# Substitutions in an antibody Fv against a HicA family toxin

The target was a bacterial addiction module toxin of the HicA family.

Target sequence: MTYTELTRKLRALGCEFMRPSRGSHEIWHNPRVNKSAAIPHHSGDIPKGTLHVILKQLKISREQIEKA

Starting Fv, with heavy chain (HC) and light chain (LC) each numbered sequentially: VH: QVQLQQSGPRLVRPSQTLSLTCAISGDSISNIDDRWSWIRQSPSRGLEWLGRTYYVSKWINDYAVSVKSRITVNPDTSRNQFTLQLNSVTPEDTALYYCARRDTGLPSPAFDYWGQGTLVTVSS VL: QSALTQPASVSGSPGQSITISCTGTSSDVDIIPTITWYQQHPDKAPKVLLYYVSRRASGVSSRFSGSKSGNTASLTISGLQAEDQADYHCSSFAEGGEWVFGGGTKLTVL

Predicted structure:
Amino acid sequence: MTYTELTRKLRALGCEFMRPSRGSHEIWHNPRVNKSAAIPHHSGDIPKGTLHVILKQLKISREQIEKA
Amino acid sequence: QVQLQQSGPRLVRPSQTLSLTCAISGDSISNIDDRWSWIRQSPSRGLEWLGRTYYVSKWINDYAVSVKSRITVNPDTSRNQFTLQLNSVTPEDTALYYCARRDTGLPSPAFDYWGQGTLVTVSS
Amino acid sequence: QSALTQPASVSGSPGQSITISCTGTSSDVDIIPTITWYQQHPDKAPKVLLYYVSRRASGVSSRFSGSKSGNTASLTISGLQAEDQADYHCSSFAEGGEWVFGGGTKLTVL
């Protein structure tokens, strides 16, 4: 799953870009649960482990992101 | 272009409900990127964000803690508008009320379109 | 919940530089990077000047600049002009899911 695919799905679930962070990272926010996660913005697929941490921090299930 | 047009009464008695309407043109209230807010301004407290409504597969509301027990923000998709209801008002609720849009698809976190403002006086 | 503190008023003469501060509490350090500045002329809605501390909105003069240090964001207006006389507000998205605003600063151009 690329940055573009992930962020499109996160927006569909109500998440919002919050601010830039260190390096290529961006802070994204889930207002429904008031949680944030850092998302790397570079080409290619997001590593599976990184994607898992992002979704866990945002309190988004795999089913939610798959259906989005 | 996006335009927000406000309407509603300017005088409300204490303990009554303040009700305002914000009609939207040039955009859809159900646009997934948009957040529709009410913000008020008074000399003693400045600008205060009150709450918002937005659509992401369902309608969601977020309210400021200070008014959470008294506020309702309702979307009306058929009329492309949203309303503020603030129950049990006191003179402390006297303020200039704005509706405003934020587009979460833009890099800016700012409210980019505002209604014209409605000065509501709460007085006996 | 936390407030942003601004001076109530500042003044300057045409051609001078002025600075308006926006200070959070120590618990608000994470909201300083998202500070947005608005300009508000009498009887008008606020208009965005800067966001993310220092990024100018489209069409905003380079006379408006922003910075941060610790728990304080600052708006600097250089080459002060009569039309800069207005109210200035800082805001941010606070932890807790609410937008917060400073109390506002009235700028008088002498």

Every structure and binding outcome described here came from computation, not experiment.

## The second heavy loop and the light chain face

The first mutant combined HC V56W + LC D30Y. HC V56 had rested against target L13 and G14, while LC D30 had only grazed target R19. Predicted binding showed a large loss relative to the starting design, which remained the baseline. The mutant could not be placed reliably on the target. Tryptophan may have been too bulky for the valine's site, but the two substitutions were not separated.

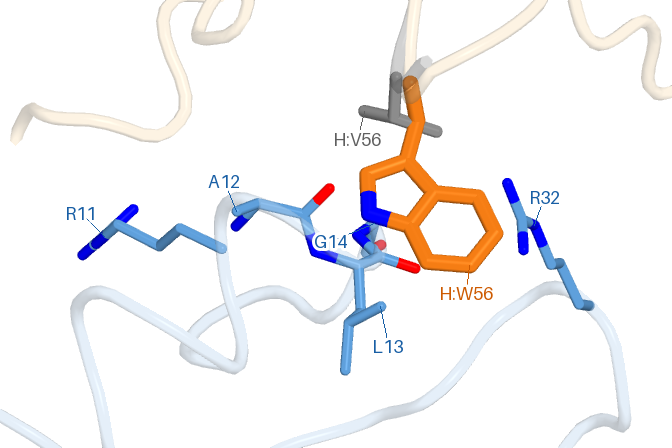
HC V56W laid onto the starting pose near target L13 and G14, with the old side chain gray, the new one orange and target residues blue. The close-ups each come from a single predicted structure, whose polar contacts are dashed; a bond that most other predictions lack is treated as absent in the text.

In HC G105S + LC Y52H, the glycine had lightly brushed target R11. The tyrosine had lain across target F17, M18, R19 and P20, hydrogen bonding to the M18 backbone. Modelled association was strongly favored over the baseline, and both substitutions were carried forward. Serine still only brushed R11. Histidine kept the hydrogen bond and all the packing except that with M18, which LC F93 now contacted. The smaller ring plausibly fitted this strand better, although this mutant alone could not apportion the credit.

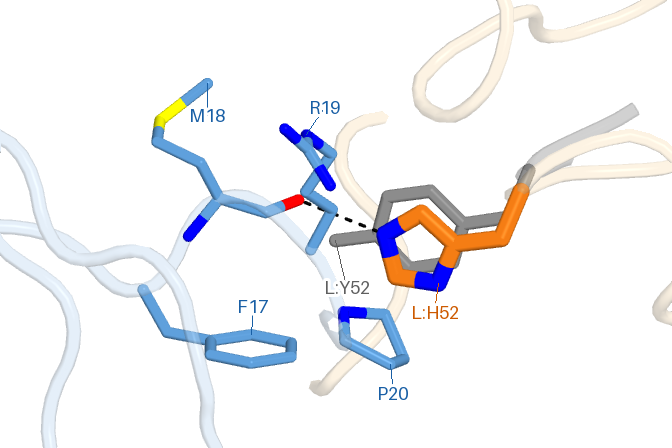
LC Y52H beside target F17, M18, R19 and P20.

LC P33D replaced a proline that lay against target R19. Its computed affinity came out ahead, and it became the baseline. Aspartate preserved the packing and added a salt bridge to R19, suggesting that an opposite charge made better use of the arginine than nonpolar contact alone.

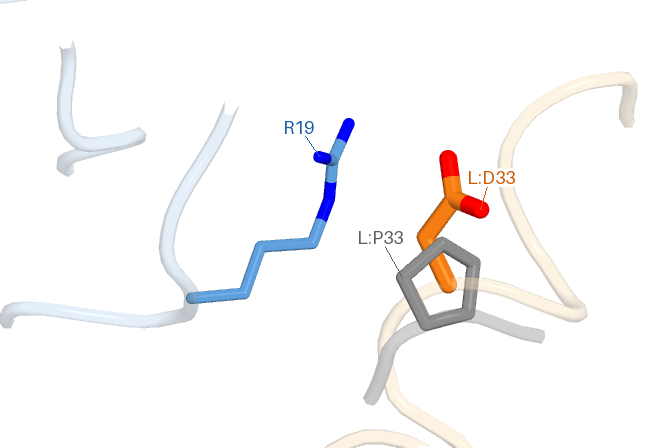
LC P33D beside target R19.

## Around the target strand from E16 to P20

HC T104W + HC P109I altered the third heavy loop, where the threonine had contacted target E16 and made a backbone hydrogen bond to target R11, and the proline had scarcely reached target M18. The predicted result was a large loss of binding, with no dependable pose, and the pair was dropped. Crowding by tryptophan or a change in loop shape without proline could have been responsible.

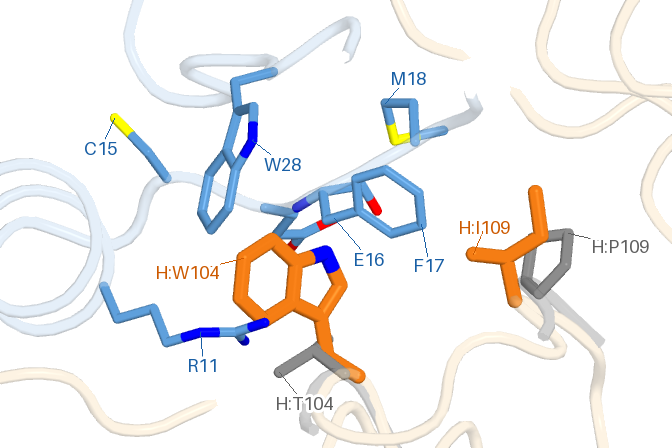
HC T104W + HC P109I laid onto the baseline pose near target R11, E16 and M18.

LC H52Y restored tyrosine where histidine touched target F17, R19 and P20 and bonded to the M18 backbone. Association was disfavored in the model, so histidine stayed. Tyrosine kept the hydrogen bond and added packing against M18, but LC D33 lost its packing against R19. The larger ring may have disturbed the local fit despite touching more of the strand.

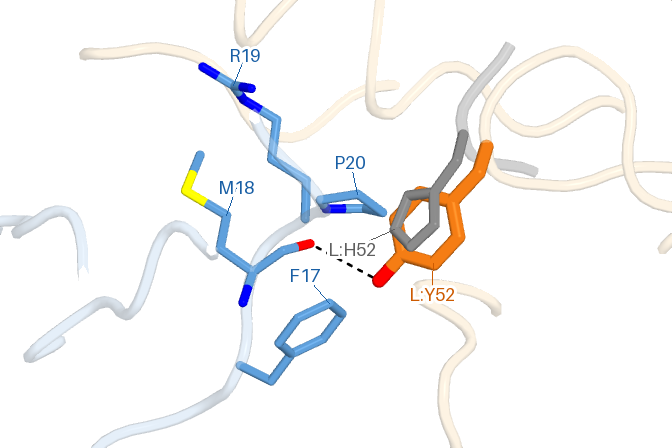
LC H52Y beside target F17, M18, R19 and P20.

HC V56D put an acid in place of the valine resting on target G14. Expected affinity fell far behind the baseline, and valine was retained. No reliable pose emerged. Because glycine offers little but backbone, a carboxylate there probably had to shed water without gaining a compensating partner.

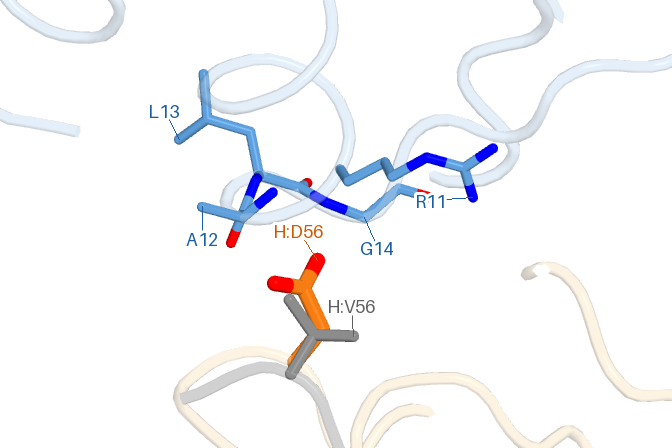
HC V56D laid onto the baseline pose near target A12, L13 and G14.

HC R52W + LC H52I changed both the arginine that formed a salt bridge with target E16 and the histidine lying along target F17 to P20. Computed binding suffered a large loss, and neither substitution was kept. With no trustworthy pose, the cause remained uncertain: the missing charge, the added bulk and the removal of the histidine ring were all candidates.

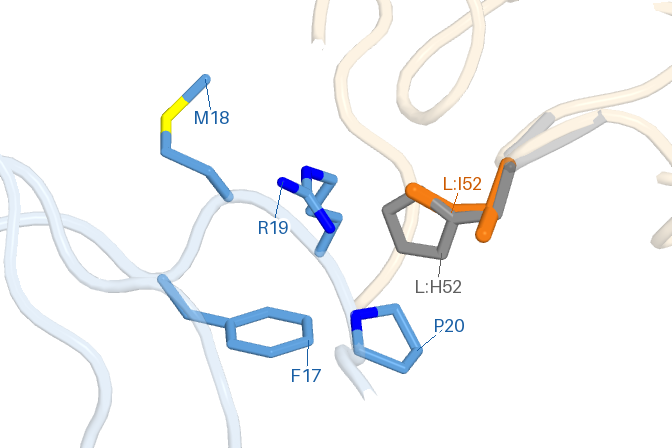
LC H52I laid onto the baseline pose beside target F17 to P20.

HC R102A shortened another arginine paired with target E16. Predicted association was strongly disfavored, and the baseline stood. The model found no convincing placement for the mutant. Since alanine adds no bulk, the loss likely reflected the missing side chain and its salt bridge.

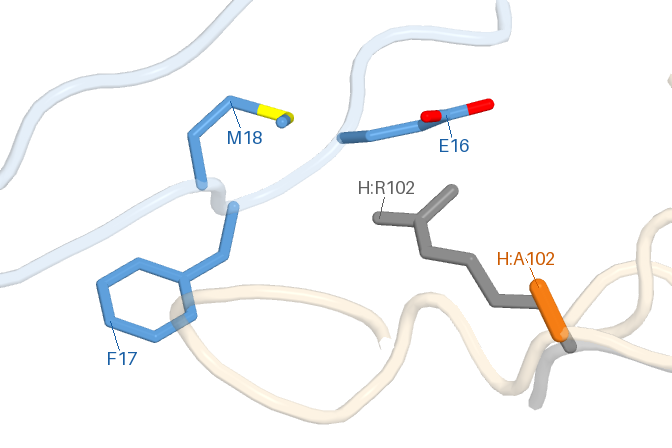
HC R102A laid onto the baseline pose near target E16, F17 and M18.

HC R35Y replaced the third arginine at target E16, one that supplied both packing and a salt bridge. Modelled affinity came out far behind, again without a settled pose, and arginine was kept. Tyrosine offers surface and a hydroxyl but no positive charge, so the result suggested that the other two arginines could not satisfy this site alone.

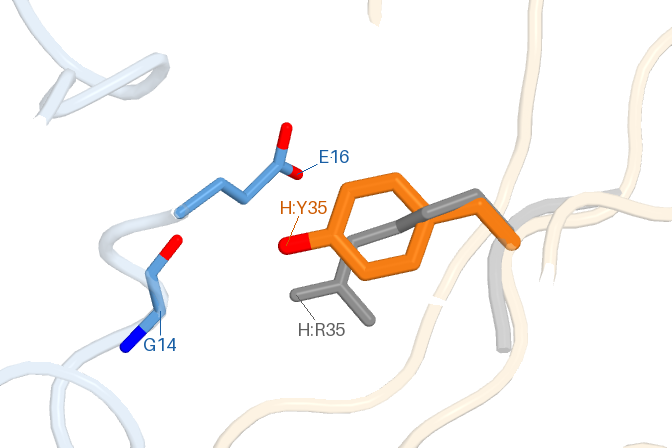
HC R35Y laid onto the baseline pose near target G14 and E16.

HC T104V exchanged a hydroxyl for a methyl group in the residue that touched target E16 and made a backbone hydrogen bond to target R11. The prediction was a loss of binding, so threonine remained. Valine still contacted E16, but the R11 bond disappeared, as did a backbone hydrogen bond from LC E95 to target N34. New packing of HC I32 on target A12 and LC T34 on target M18 did not compensate. The hydroxyl may have helped hold the loop in position.

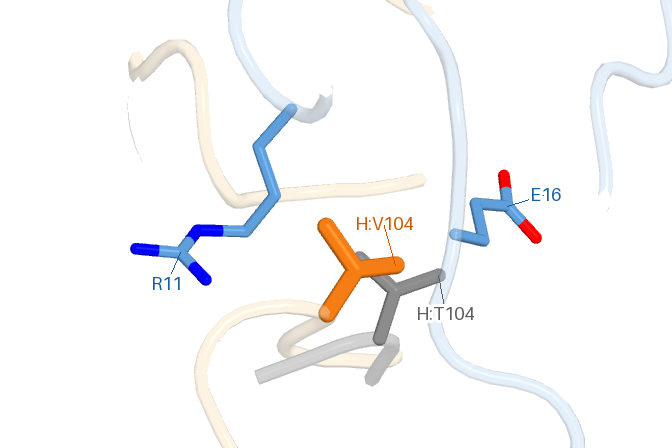
HC T104V beside target R11 and E16.

LC I32F + LC H52Y changed an isoleucine with no consistent target contact and the histidine along target F17 to P20. Computed association was disfavored, and the pair was set aside. Phenylalanine found no lasting contact, tyrosine reproduced the histidine's contacts, and HC T104 gained a hydrogen bond to target R11. These contacts did not explain the decline, though it agreed with the result for LC H52Y alone.

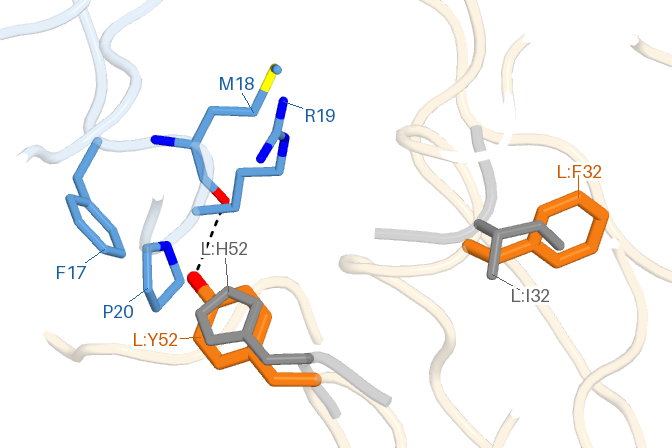
LC I32F + LC H52Y with target F17, M18, R19 and P20.

## The surfaces facing target R32 and R19

HC I60Y introduced an aromatic ring where isoleucine lay against target R32. Predicted affinity came out ahead, and the substitution joined the baseline. Tyrosine maintained the packing, while R32 gained a hydrogen bond from HC Y54 and a salt bridge with the framework residue HC D62. The like charge of HC K58 was also no longer close to R32. The ring apparently helped settle the target arginine among more suitable neighbors.

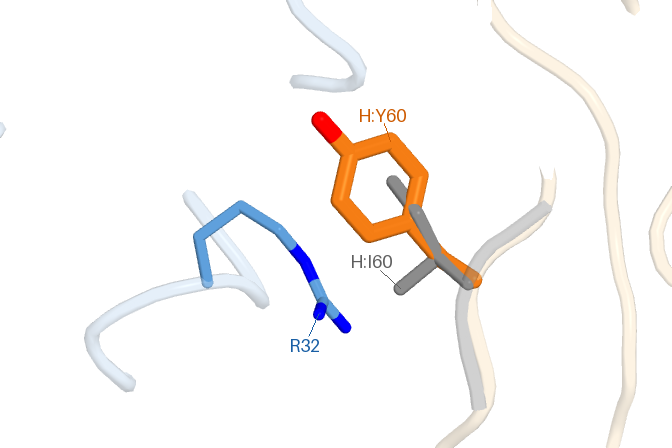
HC I60Y beside target R32.

On this new baseline, LC H52Y again replaced the histidine that contacted target F17, R19, P20 and the M18 backbone. Modelled binding showed a loss, and histidine was retained. Tyrosine made the same contacts, but LC D33 lost its packing against R19, and the backbone hydrogen bond to target N34 passed from LC E95 to LC G97. A small shift of the light chain around the larger ring was one possible reading.

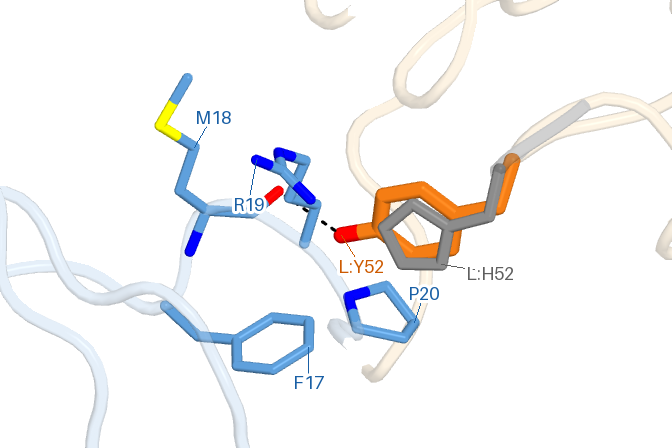
LC H52Y alongside the target strand from F17 to P20.

HC Y60F + LC H52Y removed the hydroxyl from the ring against target R32 and replaced the histidine along target F17 to P20. Association was predicted to be disfavored, leaving the baseline unchanged. Both new residues kept their predecessors' contacts. LC G96 and LC G97 gained backbone hydrogen bonds to target N34, while LC W99 lost contact with target M18. Because LC H52Y had been unfavorable alone, the value of the HC Y60 hydroxyl remained unresolved.

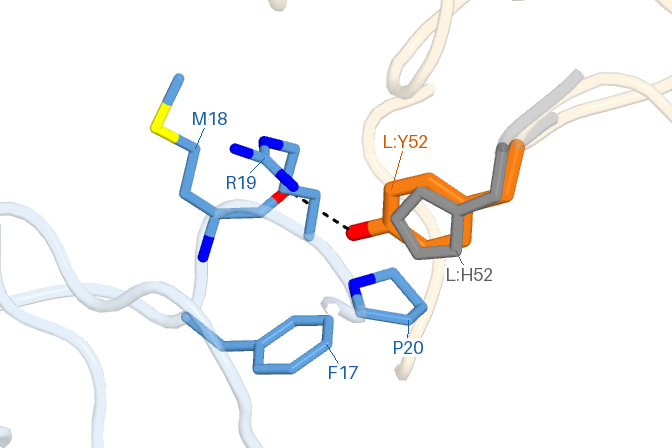
LC H52Y with target F17, M18, R19 and P20.

LC T34A trimmed a threonine that leaned on target R19. Computed affinity came out about even, and the baseline kept threonine. Alanine still reached R19, implying that a small side chain sufficed and the hydroxyl contributed little.

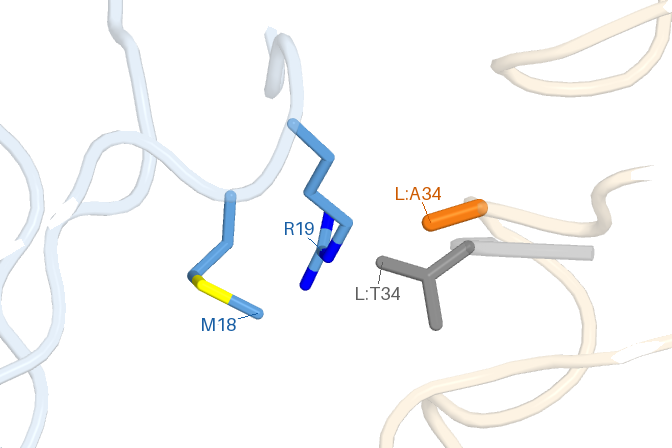
LC T34A near target M18 and R19.

## The third light loop

LC F93V removed a ring that spanned target M18 and H29. The expected effect on binding was a loss, so phenylalanine stayed. Valine contacted M18 but no longer reached H29, and LC W99 also lost its packing against M18. The ring probably served both to bridge the two target residues and to support the nearby tryptophan.

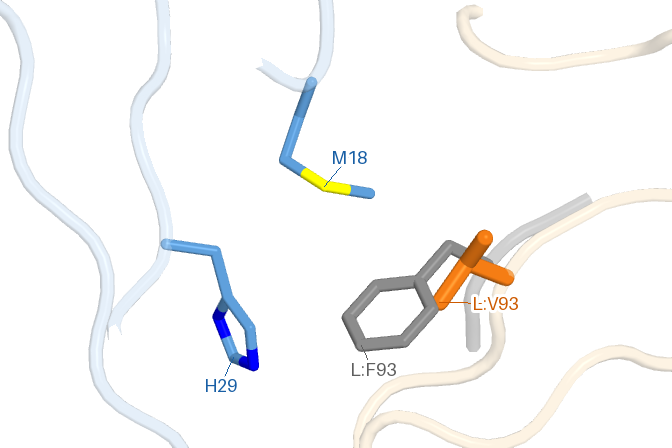
LC F93V beside target M18 and H29.

LC G96A added a methyl group to a glycine that only skimmed target N34. Modelled association was roughly on par with the baseline, and the substitution was not adopted. Alanine's contact with N34 was equally marginal, consistent with a peripheral position that had room for a methyl group but little use for it.

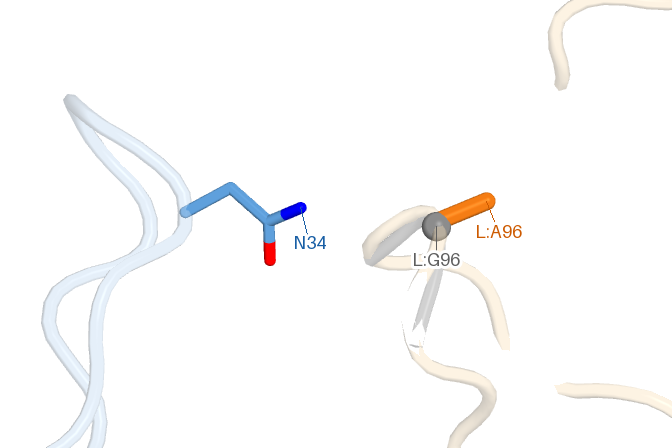
LC G96A near target N34.

## The interface as a whole

The best design of the series carried HC I60Y + HC G105S + LC P33D + LC Y52H. Its predicted binding was far better than that of the starting design, and its interface was modelled with confidence.

Final sequence: VH: QVQLQQSGPRLVRPSQTLSLTCAISGDSISNIDDRWSWIRQSPSRGLEWLGRTYYVSKWYNDYAVSVKSRITVNPDTSRNQFTLQLNSVTPEDTALYYCARRDTSLPSPAFDYWGQGTLVTVSS VL: QSALTQPASVSGSPGQSITISCTGTSSDVDIIDTITWYQQHPDKAPKVLLYHVSRRASGVSSRFSGSKSGNTASLTISGLQAEDQADYHCSSFAEGGEWVFGGGTKLTVL

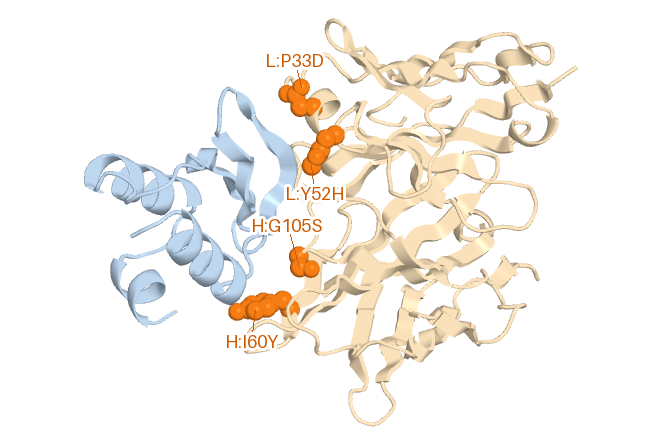
The final complex, with the target pale blue, the binder pale orange and the side chains that differ from the start shown as orange spheres.

The predictions favored a binder that met the target's charged residues with opposite charges. Target E16 was held by three arginines, HC R35, HC R52 and HC R102, with HC T104 packed alongside and bonded to target R11. Target R19 was paired with two aspartates, LC D30 and LC D33. Target R32 was best served by an aromatic ring at HC 60, with HC Y54 and HC D62 as polar partners.

Between these charges, the predictions favored closely matched shapes: histidine at LC 52 along target F17 to P20, phenylalanine at LC 93 across target M18 and H29, and a compact, nonpolar valine at HC 56 against target G14. Alanine was tolerated at LC 34 and LC 96. The changes to avoid were removal of the arginines around E16, an acid at HC 56, loss of the hydroxyl at HC 104, tyrosine at LC 52 and a shorter side chain at LC 93. Tryptophan at HC 52, HC 56 or HC 104 also looked risky, although each was examined only alongside another substitution.